The target was a DUF7793 domain-containing protein from Flavobacteriaceae.

Target sequence: MGKTGYGNNQVADIHIDNGILHFVYKPNTILNLKNATAAVNQRLAVQKDRAYPIFCDVRGLVSSDKEGRDYLAKQGSVLVKAVGILASDPLTNRIISFYMNNSKPRIPTKVFSQRFAALSFLEKFTGSK

Starting minibinder sequence: MDDDDDDTDARRREARRLARRFVRQIRRELRRSGASDEEIDEVIEEIERELRRFGAVLAFLFN

Folding the sequences together gives this model.
Amino acid sequence: MGKTGYGNNQVADIHIDNGILHFVYKPNTILNLKNATAAVNQRLAVQKDRAYPIFCDVRGLVSSDKEGRDYLAKQGSVLVKAVGILASDPLTNRIISFYMNNSKPRIPTKVFSQRFAALSFLEKFTGSK
Amino acid sequence: MDDDDDDTDARRREARRLARRFVRQIRRELRRSGASDEEIDEVIEEIERELRRFGAVLAFLFN
């Protein structure tokens, strides 16, 4: 498999850097059950038994199907302290913000248009305390 | 044991309800600003494409 702190699969590059797990969708990714399962398994393998704040770069994601989404809804938040989502498109930011304001996610979650802002938010959850 | 499947189904139903509510809000805003029905439909189609694109991201919000 990959190096500790590294995991590569068809949908995402996954690694840990300075206490943050980076989950970066590859360009032109269409998520389905098979690759969602592989990505979650690789993320959990990289994390071992530790929870991490997650930086999730969704700019490479083009679409997803129902089975992939259902799998992530069940298993996608295991060992997650917080999520910082990088989505540079204003419409995407508005949609995600609407969901955040109108539901109560169980873990702290925010969307950002810039990488540095997402990482700054996540630093609060790196376990320095 | 279908508790996990039932909870996931409930969360998906909530996600769809929120999507419909968001769409209704956008339609009202566009109508108040004078947008034509065709302009509104184009914006709604774009919203629906983005929801399909980011459904995996929304999984974290509902579980």

All structures and binding outcomes here were predicted by computer, and none was measured in an assay.

## Glu46Met and Leu61Ala

The first variant changed two residues on the binder's second helix. Glu46 had rested against the target's Leu91, and Leu61 against its Met100 and Thr109. Given both mutations, the binder was predicted to bind about as well as before, so the starting design remained the running best.

Met46 still touched Leu91. Ala61 kept only Thr109, but the binder's Phe62 picked up the target's Met100 and Pro105, perhaps making up for the shorter side chain.

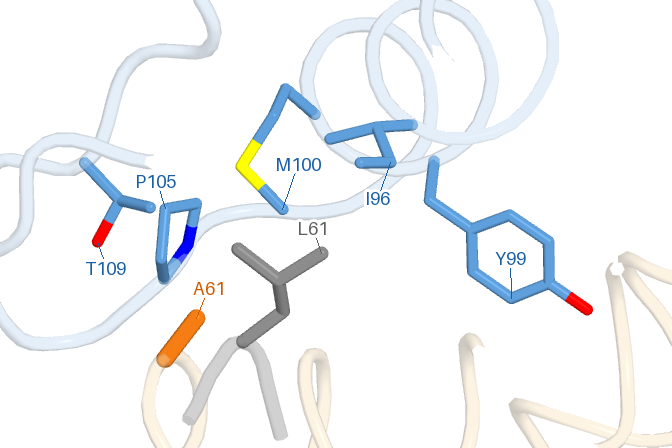
Leu61Ala, with the old side chain in gray, the new one in orange and target residues including Met100, Pro105 and Thr109 in blue. Dashes in these pictures mark polar contacts in a single prediction; the discussion ignores those that don't recur across predictions.

## Phe22Ser and Gly55Asp

Phe22, on the binder's first helix, lay against the target's Arg94, Ile95 and Phe98, while Gly55, on the second, only grazed Ser64 and Arg69. In the computed comparison, the pair weakened binding and was dropped.

The variant had no reliable placement on the target. Losing a large hydrophobic ring could explain that, as could crowding in an aspartate, and the two effects could not be separated.

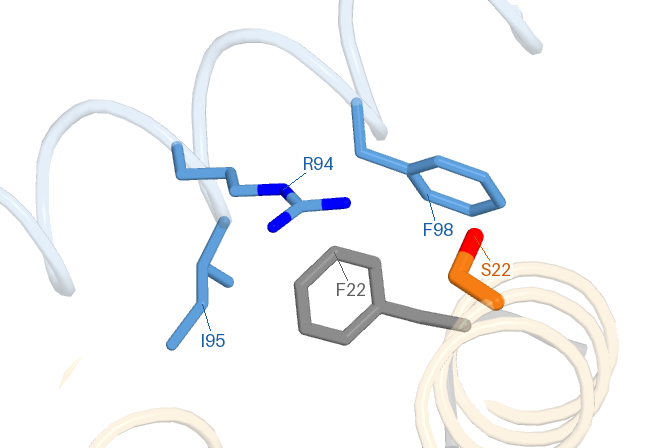
Phe22Ser, laid onto the earlier design's pose, beside the target's Arg94, Ile95 and Phe98.

## Glu14Thr, Glu50Lys and Arg53His

The binder's Glu14 skimmed the target's Ser103. Glu50 touched Leu91 and hydrogen-bonded to Thr92, but sat near the like-charged Asp89. Arg53 leaned on the target's Val62 and bonded to the backbone of its Arg59 and Leu61. Neither this variant nor the running best was clearly the better predicted binder, so nothing was kept.

Lys50 formed a salt bridge with Asp89 and reached Ile95, but gave up the Thr92 bond. His53 bonded to the target's backbone at Leu61 and Val62, Thr14 made no lasting contact, and the binder's Phe54 lost Val58. Gains and losses may have cancelled.

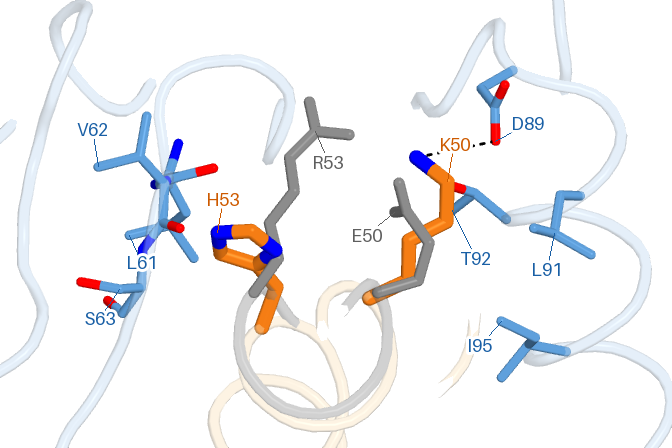
Arg53His and Glu50Lys near the target's Leu61, Val62, Asp89, Leu91, Thr92 and Ile95.

## Ala19Gly

Ala19, on the binder's first helix, made a backbone hydrogen bond to the target's Tyr99. Once it became glycine, the modelled interaction was strengthened, and this variant became the running best.

Gly19 kept the same bond, so the contacts did not explain the gain. Glycine usually destabilizes a helix, but removing the methyl group may have let the tyrosine settle closer.

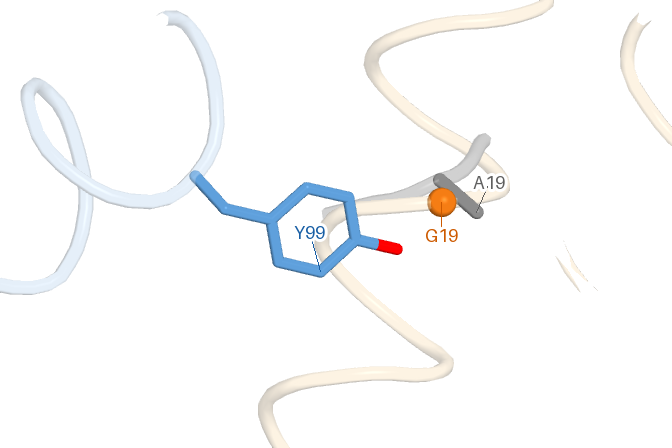
Ala19Gly beside the target's Tyr99.

## Leu18Gly

Next door, the binder's Leu18 nestled against the target's Phe98, Tyr99 and Asn102. Predicted binding of the Leu18Gly variant was severely impaired, and the mutation was discarded.

No dependable bound arrangement emerged. The leucine had probably supplied important hydrophobic cover for the two aromatic rings, and consecutive glycines may also have loosened the helix.

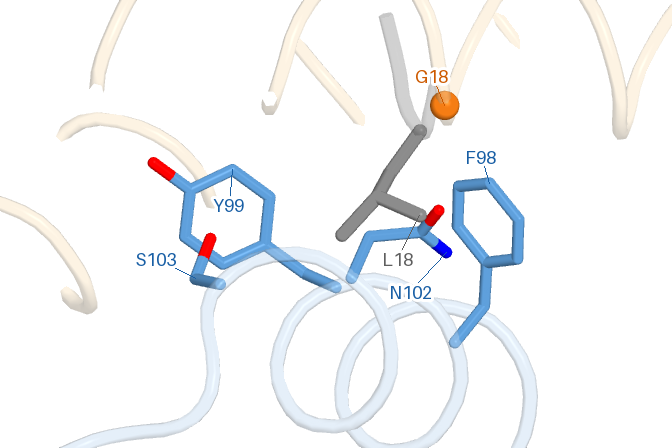
Leu18Gly with the target's Phe98, Tyr99, Asn102 and Ser103.

## Ile26Glu and Gly55Ala

The binder's Ile26 only brushed the target's Arg94, and Gly55 only brushed Arg69. Ile26Glu and Gly55Ala together were expected to raise affinity, and both joined the running best.

Glu26 took over the salt bridge to Arg94 from the binder's Glu29, while Ala55 settled against Arg69. The binder's Arg11 no longer sat near the like-charged Arg106 of the target. Better charge pairing or a snugger, more helix-friendly residue at position 55 could account for the gain.

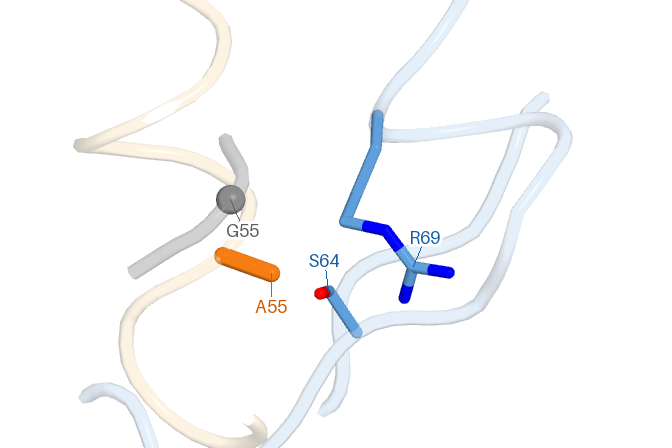
Gly55Ala next to the target's Ser64 and Arg69.

## Arg21Glu

Arg21, on the binder's first helix, lay against the target's Phe98 and Asn102 and hydrogen-bonded to the latter. With Arg21Glu, the binder was predicted to bind much the same, and arginine stayed.

Glu21 held on to Phe98 but lost Asn102, suggesting that neither the hydrogen bond nor the positive charge mattered much.

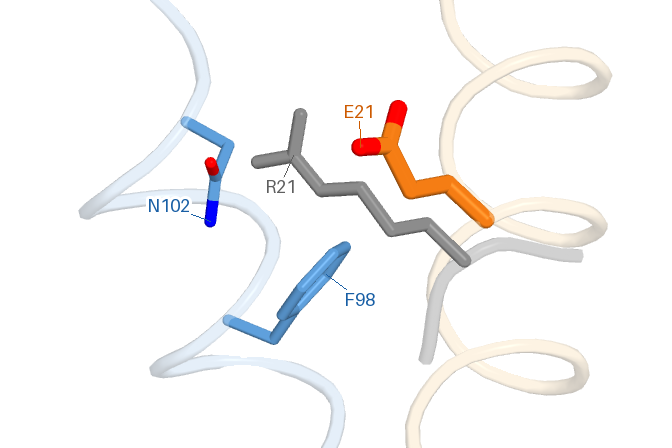
Arg21Glu beside the target's Phe98 and Asn102.

## Asp7Arg, Thr8Val and Phe62Leu

Asp7 and Thr8, early in the binder's first helix, had no consistent hold on the target. Phe62, ending the second helix, touched the target's Tyr99 and Ser103. In the calculations, the three mutations strengthened binding, and all were carried forward.

Val8 lay against the target's Asp70 and Lys74, while Arg7 found no regular partner. Leu62 only skimmed Ser103, but the binder's Leu58 gained Ile96. The added packing may have helped, though no single mutation could be credited.

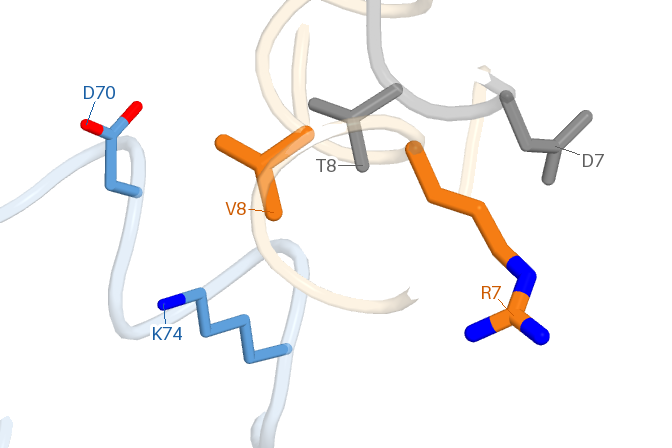
Thr8Val and Asp7Arg near the target's Asp70 and Lys74.

## Ala15Gln

The binder's Ala15 also made a backbone hydrogen bond to the target's Tyr99. Of the running best and the Ala15Gln variant, the better predicted binder was the variant, which took its place.

Gln15 kept that bond, and the contact changes lay elsewhere. The binder's Asp4 replaced Asp5 in a salt bridge with the target's Lys74, which Val8 no longer touched. Arg11 paired with the target's Asp70, and Val57 reached Ile96. The benefit may have come indirectly, through a small shift in seating.

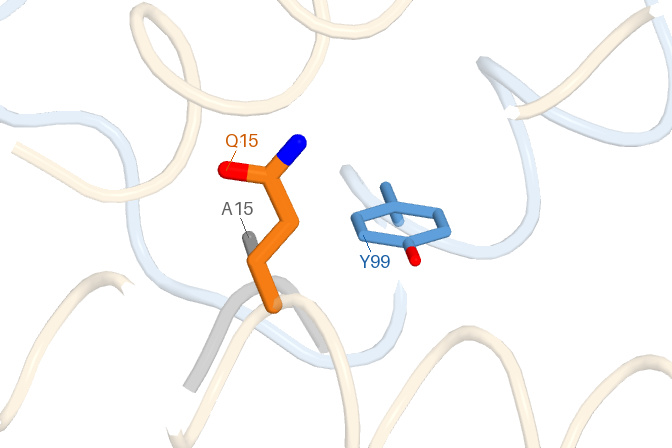
Ala15Gln beside the target's Tyr99.

## Ala59Tyr

Ala59, on the binder's second helix, lightly touched the target's Arg69 and Ala73. Once tyrosine replaced it, the modelled interaction was badly undermined, so alanine stayed.

Tyr59 pressed against both residues, but the binder's Asp4 and Arg11 lost their salt bridges, Asp5 returned to Lys74, and Phe22 lost the target's Arg94. The large ring may have forced the binder into a poorer fit.

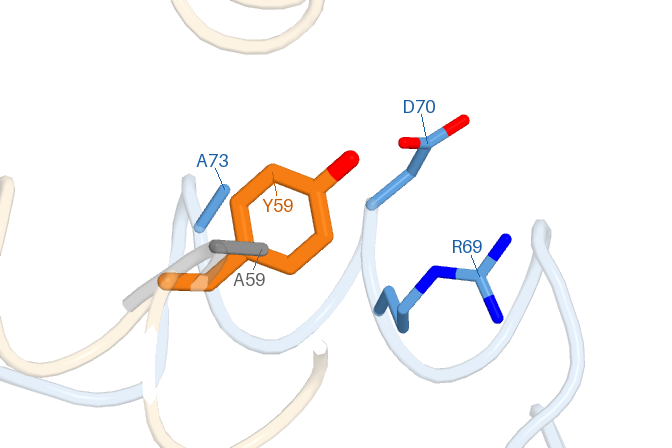
Ala59Tyr with the target's Arg69, Asp70 and Ala73.

## Gln25Glu, Phe54His and Leu58Ala

The binder's Gln25 grazed the target's Phe98. Phe54 sat against the target's Val58, Leu61 and Thr92, and Leu58 against Ile95, Ile96 and Tyr99. Predicted binding of the triple variant was impaired, and it was set aside.

Glu25 still only grazed Phe98. His54 hydrogen-bonded to Thr92 but lost its two hydrophobic partners, and Ala58 kept only Tyr99. The binder's Asp4 and Arg11 salt bridges also vanished. Thinner hydrophobic packing was the likeliest cause, though the mutations were not separated.

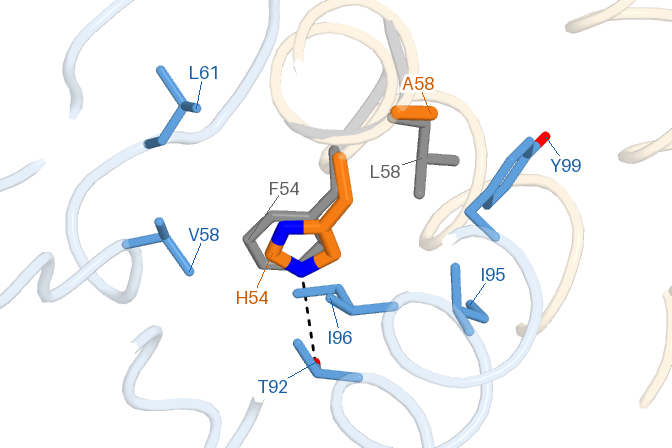
Phe54His and Leu58Ala among the target's Val58, Leu61, Thr92, Ile95, Ile96 and Tyr99.

## Phe22Trp

The binder's Phe22 still rested on the target's Arg94, Ile95 and Phe98. Phe22Trp was expected to lower affinity sharply and was not kept.

The variant could not be placed on the target with confidence. Tryptophan is also aromatic, so its larger double ring probably did not suit the available space.

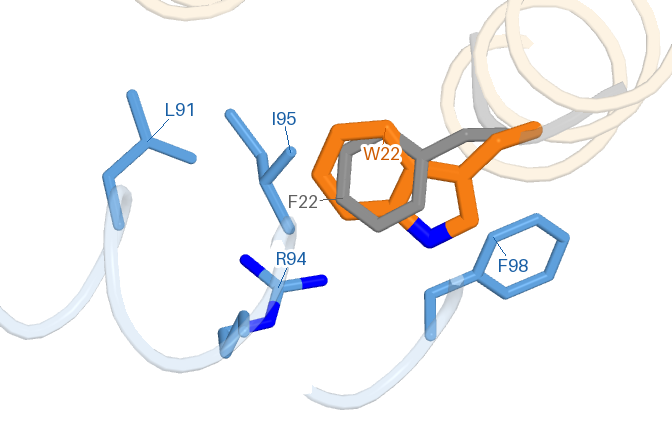
Phe22Trp near the target's Leu91, Arg94, Ile95 and Phe98.

## Val8Ile, Arg21Asn and Phe22Asp

The binder's Val8 now only skimmed the target's Asp70. Arg21 touched Phe98 and bonded to Asn102, and Phe22 covered Arg94, Ile95 and Phe98. Given these three mutations, the binder was predicted to bind far worse, and the running best stood.

There was no trustworthy bound structure. Phe22Asp was the main suspect, since it would put a charge against a largely hydrophobic patch and position 21 had already tolerated a change, but the other mutations could have contributed.

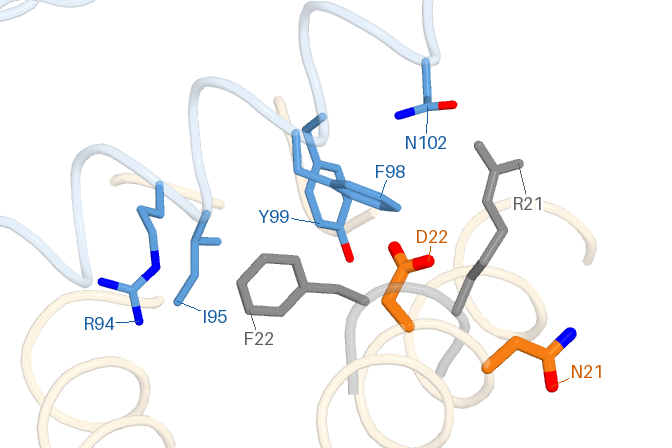
Phe22Asp and Arg21Asn, laid onto the earlier design's pose, near the target's Arg94, Ile95, Phe98 and Asn102.

## Leu18Phe

The binder's Leu18 lay across the target's Phe98 and Tyr99. In the computed comparison, Leu18Phe weakened binding greatly, so leucine was retained.

Phe18 left Phe98 and touched Tyr99, Asn102 and Ser103 instead. The binder's Asp4 and Arg11 salt bridges disappeared, as did Val57's contact with Ile96. With glycine also faring poorly, this site seemed to favor leucine's size and shape.

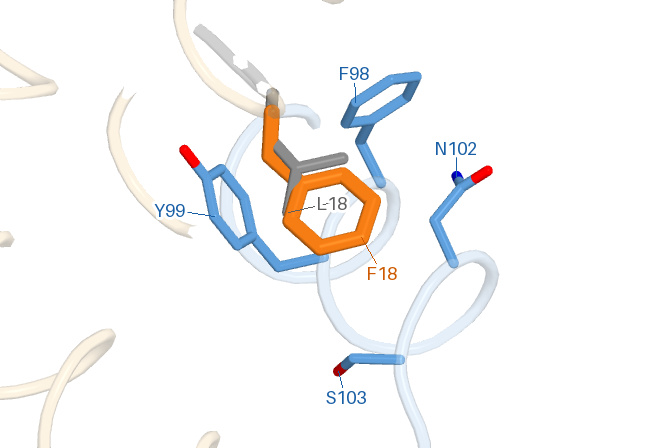
Leu18Phe with the target's Phe98, Tyr99, Asn102 and Ser103.

## Arg12Glu, Gln25Glu and Glu26Ile

The binder's Arg12 formed a salt bridge with the target's Asp70 while lying against the like-charged Lys66. Gln25 grazed Phe98, and Glu26 paired with Arg94. Neither the variant nor the running best came out clearly ahead in predicted binding, so the running best stayed.

Glu12 paired with the target's Arg69 but sat near Asp70, trading one repulsion for another. Glu25 changed little. Ile26 scarcely reached Arg94, and the binder's Glu29 resumed that salt bridge, suggesting that either glutamate could serve.

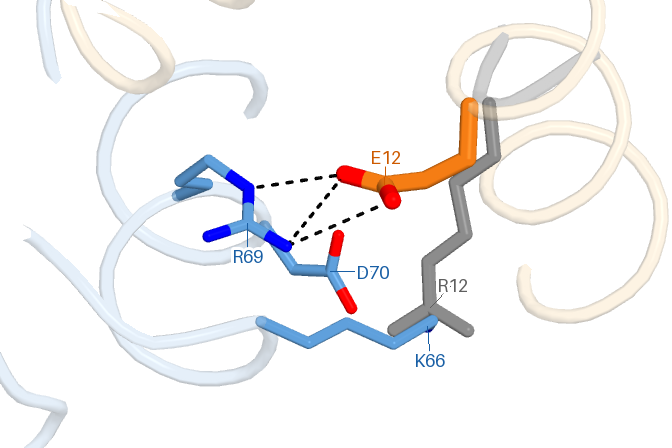
Arg12Glu among the target's Lys66, Arg69 and Asp70.

## Leu61Met

The binder's Leu61, near the end of the second helix, rested on the target's Met100. Once it became methionine, the modelled interaction was severely undermined, and the mutation was dropped.

Met61 kept Met100 and added the target's Ile96, but the binder's Val57 lost Ile96, and the Asp4 and Arg11 salt bridges broke. Alanine had been tolerated here in an earlier variant, so the trouble may have been methionine's longer reach, though the contacts did not fully explain so large a drop.

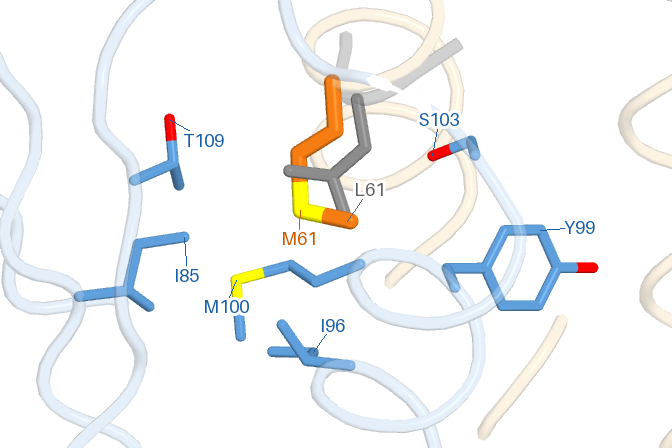
Leu61Met near the target's Ile96, Tyr99, Met100 and Thr109.

## What the predictions favored

The best design overall was the Ala15Gln variant, which also carried Asp7Arg, Thr8Val, Ala19Gly, Ile26Glu, Gly55Ala and Phe62Leu. It was predicted to bind far better than the starting design, with a confidently modelled interface.

Final sequence: MDDDDDRVDARRREQRRLGRRFVRQERRELRRSGASDEEIDEVIEEIERELRRFAAVLAFLLN

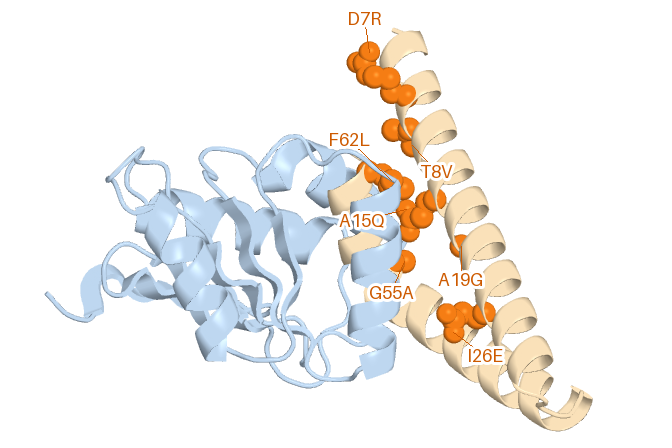
The final complex, with the target in pale blue, the binder in pale orange and side chains that differ from the start as orange spheres.

The predictions favored closely fitted hydrophobic side chains along the target's helical stretch from Leu91 to Met100. The binder's Leu18 and Phe22 appeared central, as every variant that changed either fared worse. Phe54 and Leu58 seemed best kept large and nonpolar, and position 61 favored leucine over methionine. Beside the target's Tyr99, the preferred binder residues were Gly19 and Gln15, both bonding through their backbones. Near the target's Arg69, alanine suited binder positions 55 and 59.

Around this core, the best design paired its Asp4, Arg11 and Glu26 with the target's Lys74, Asp70 and Arg94. Charge seemed more negotiable than shape, since variants with reversals at binder positions 12, 21 and 50 were predicted to bind about as well. The changes to avoid were stripping away the core's hydrophobic side chains or fitting in bigger ones, as with Phe18, Trp22 and Tyr59.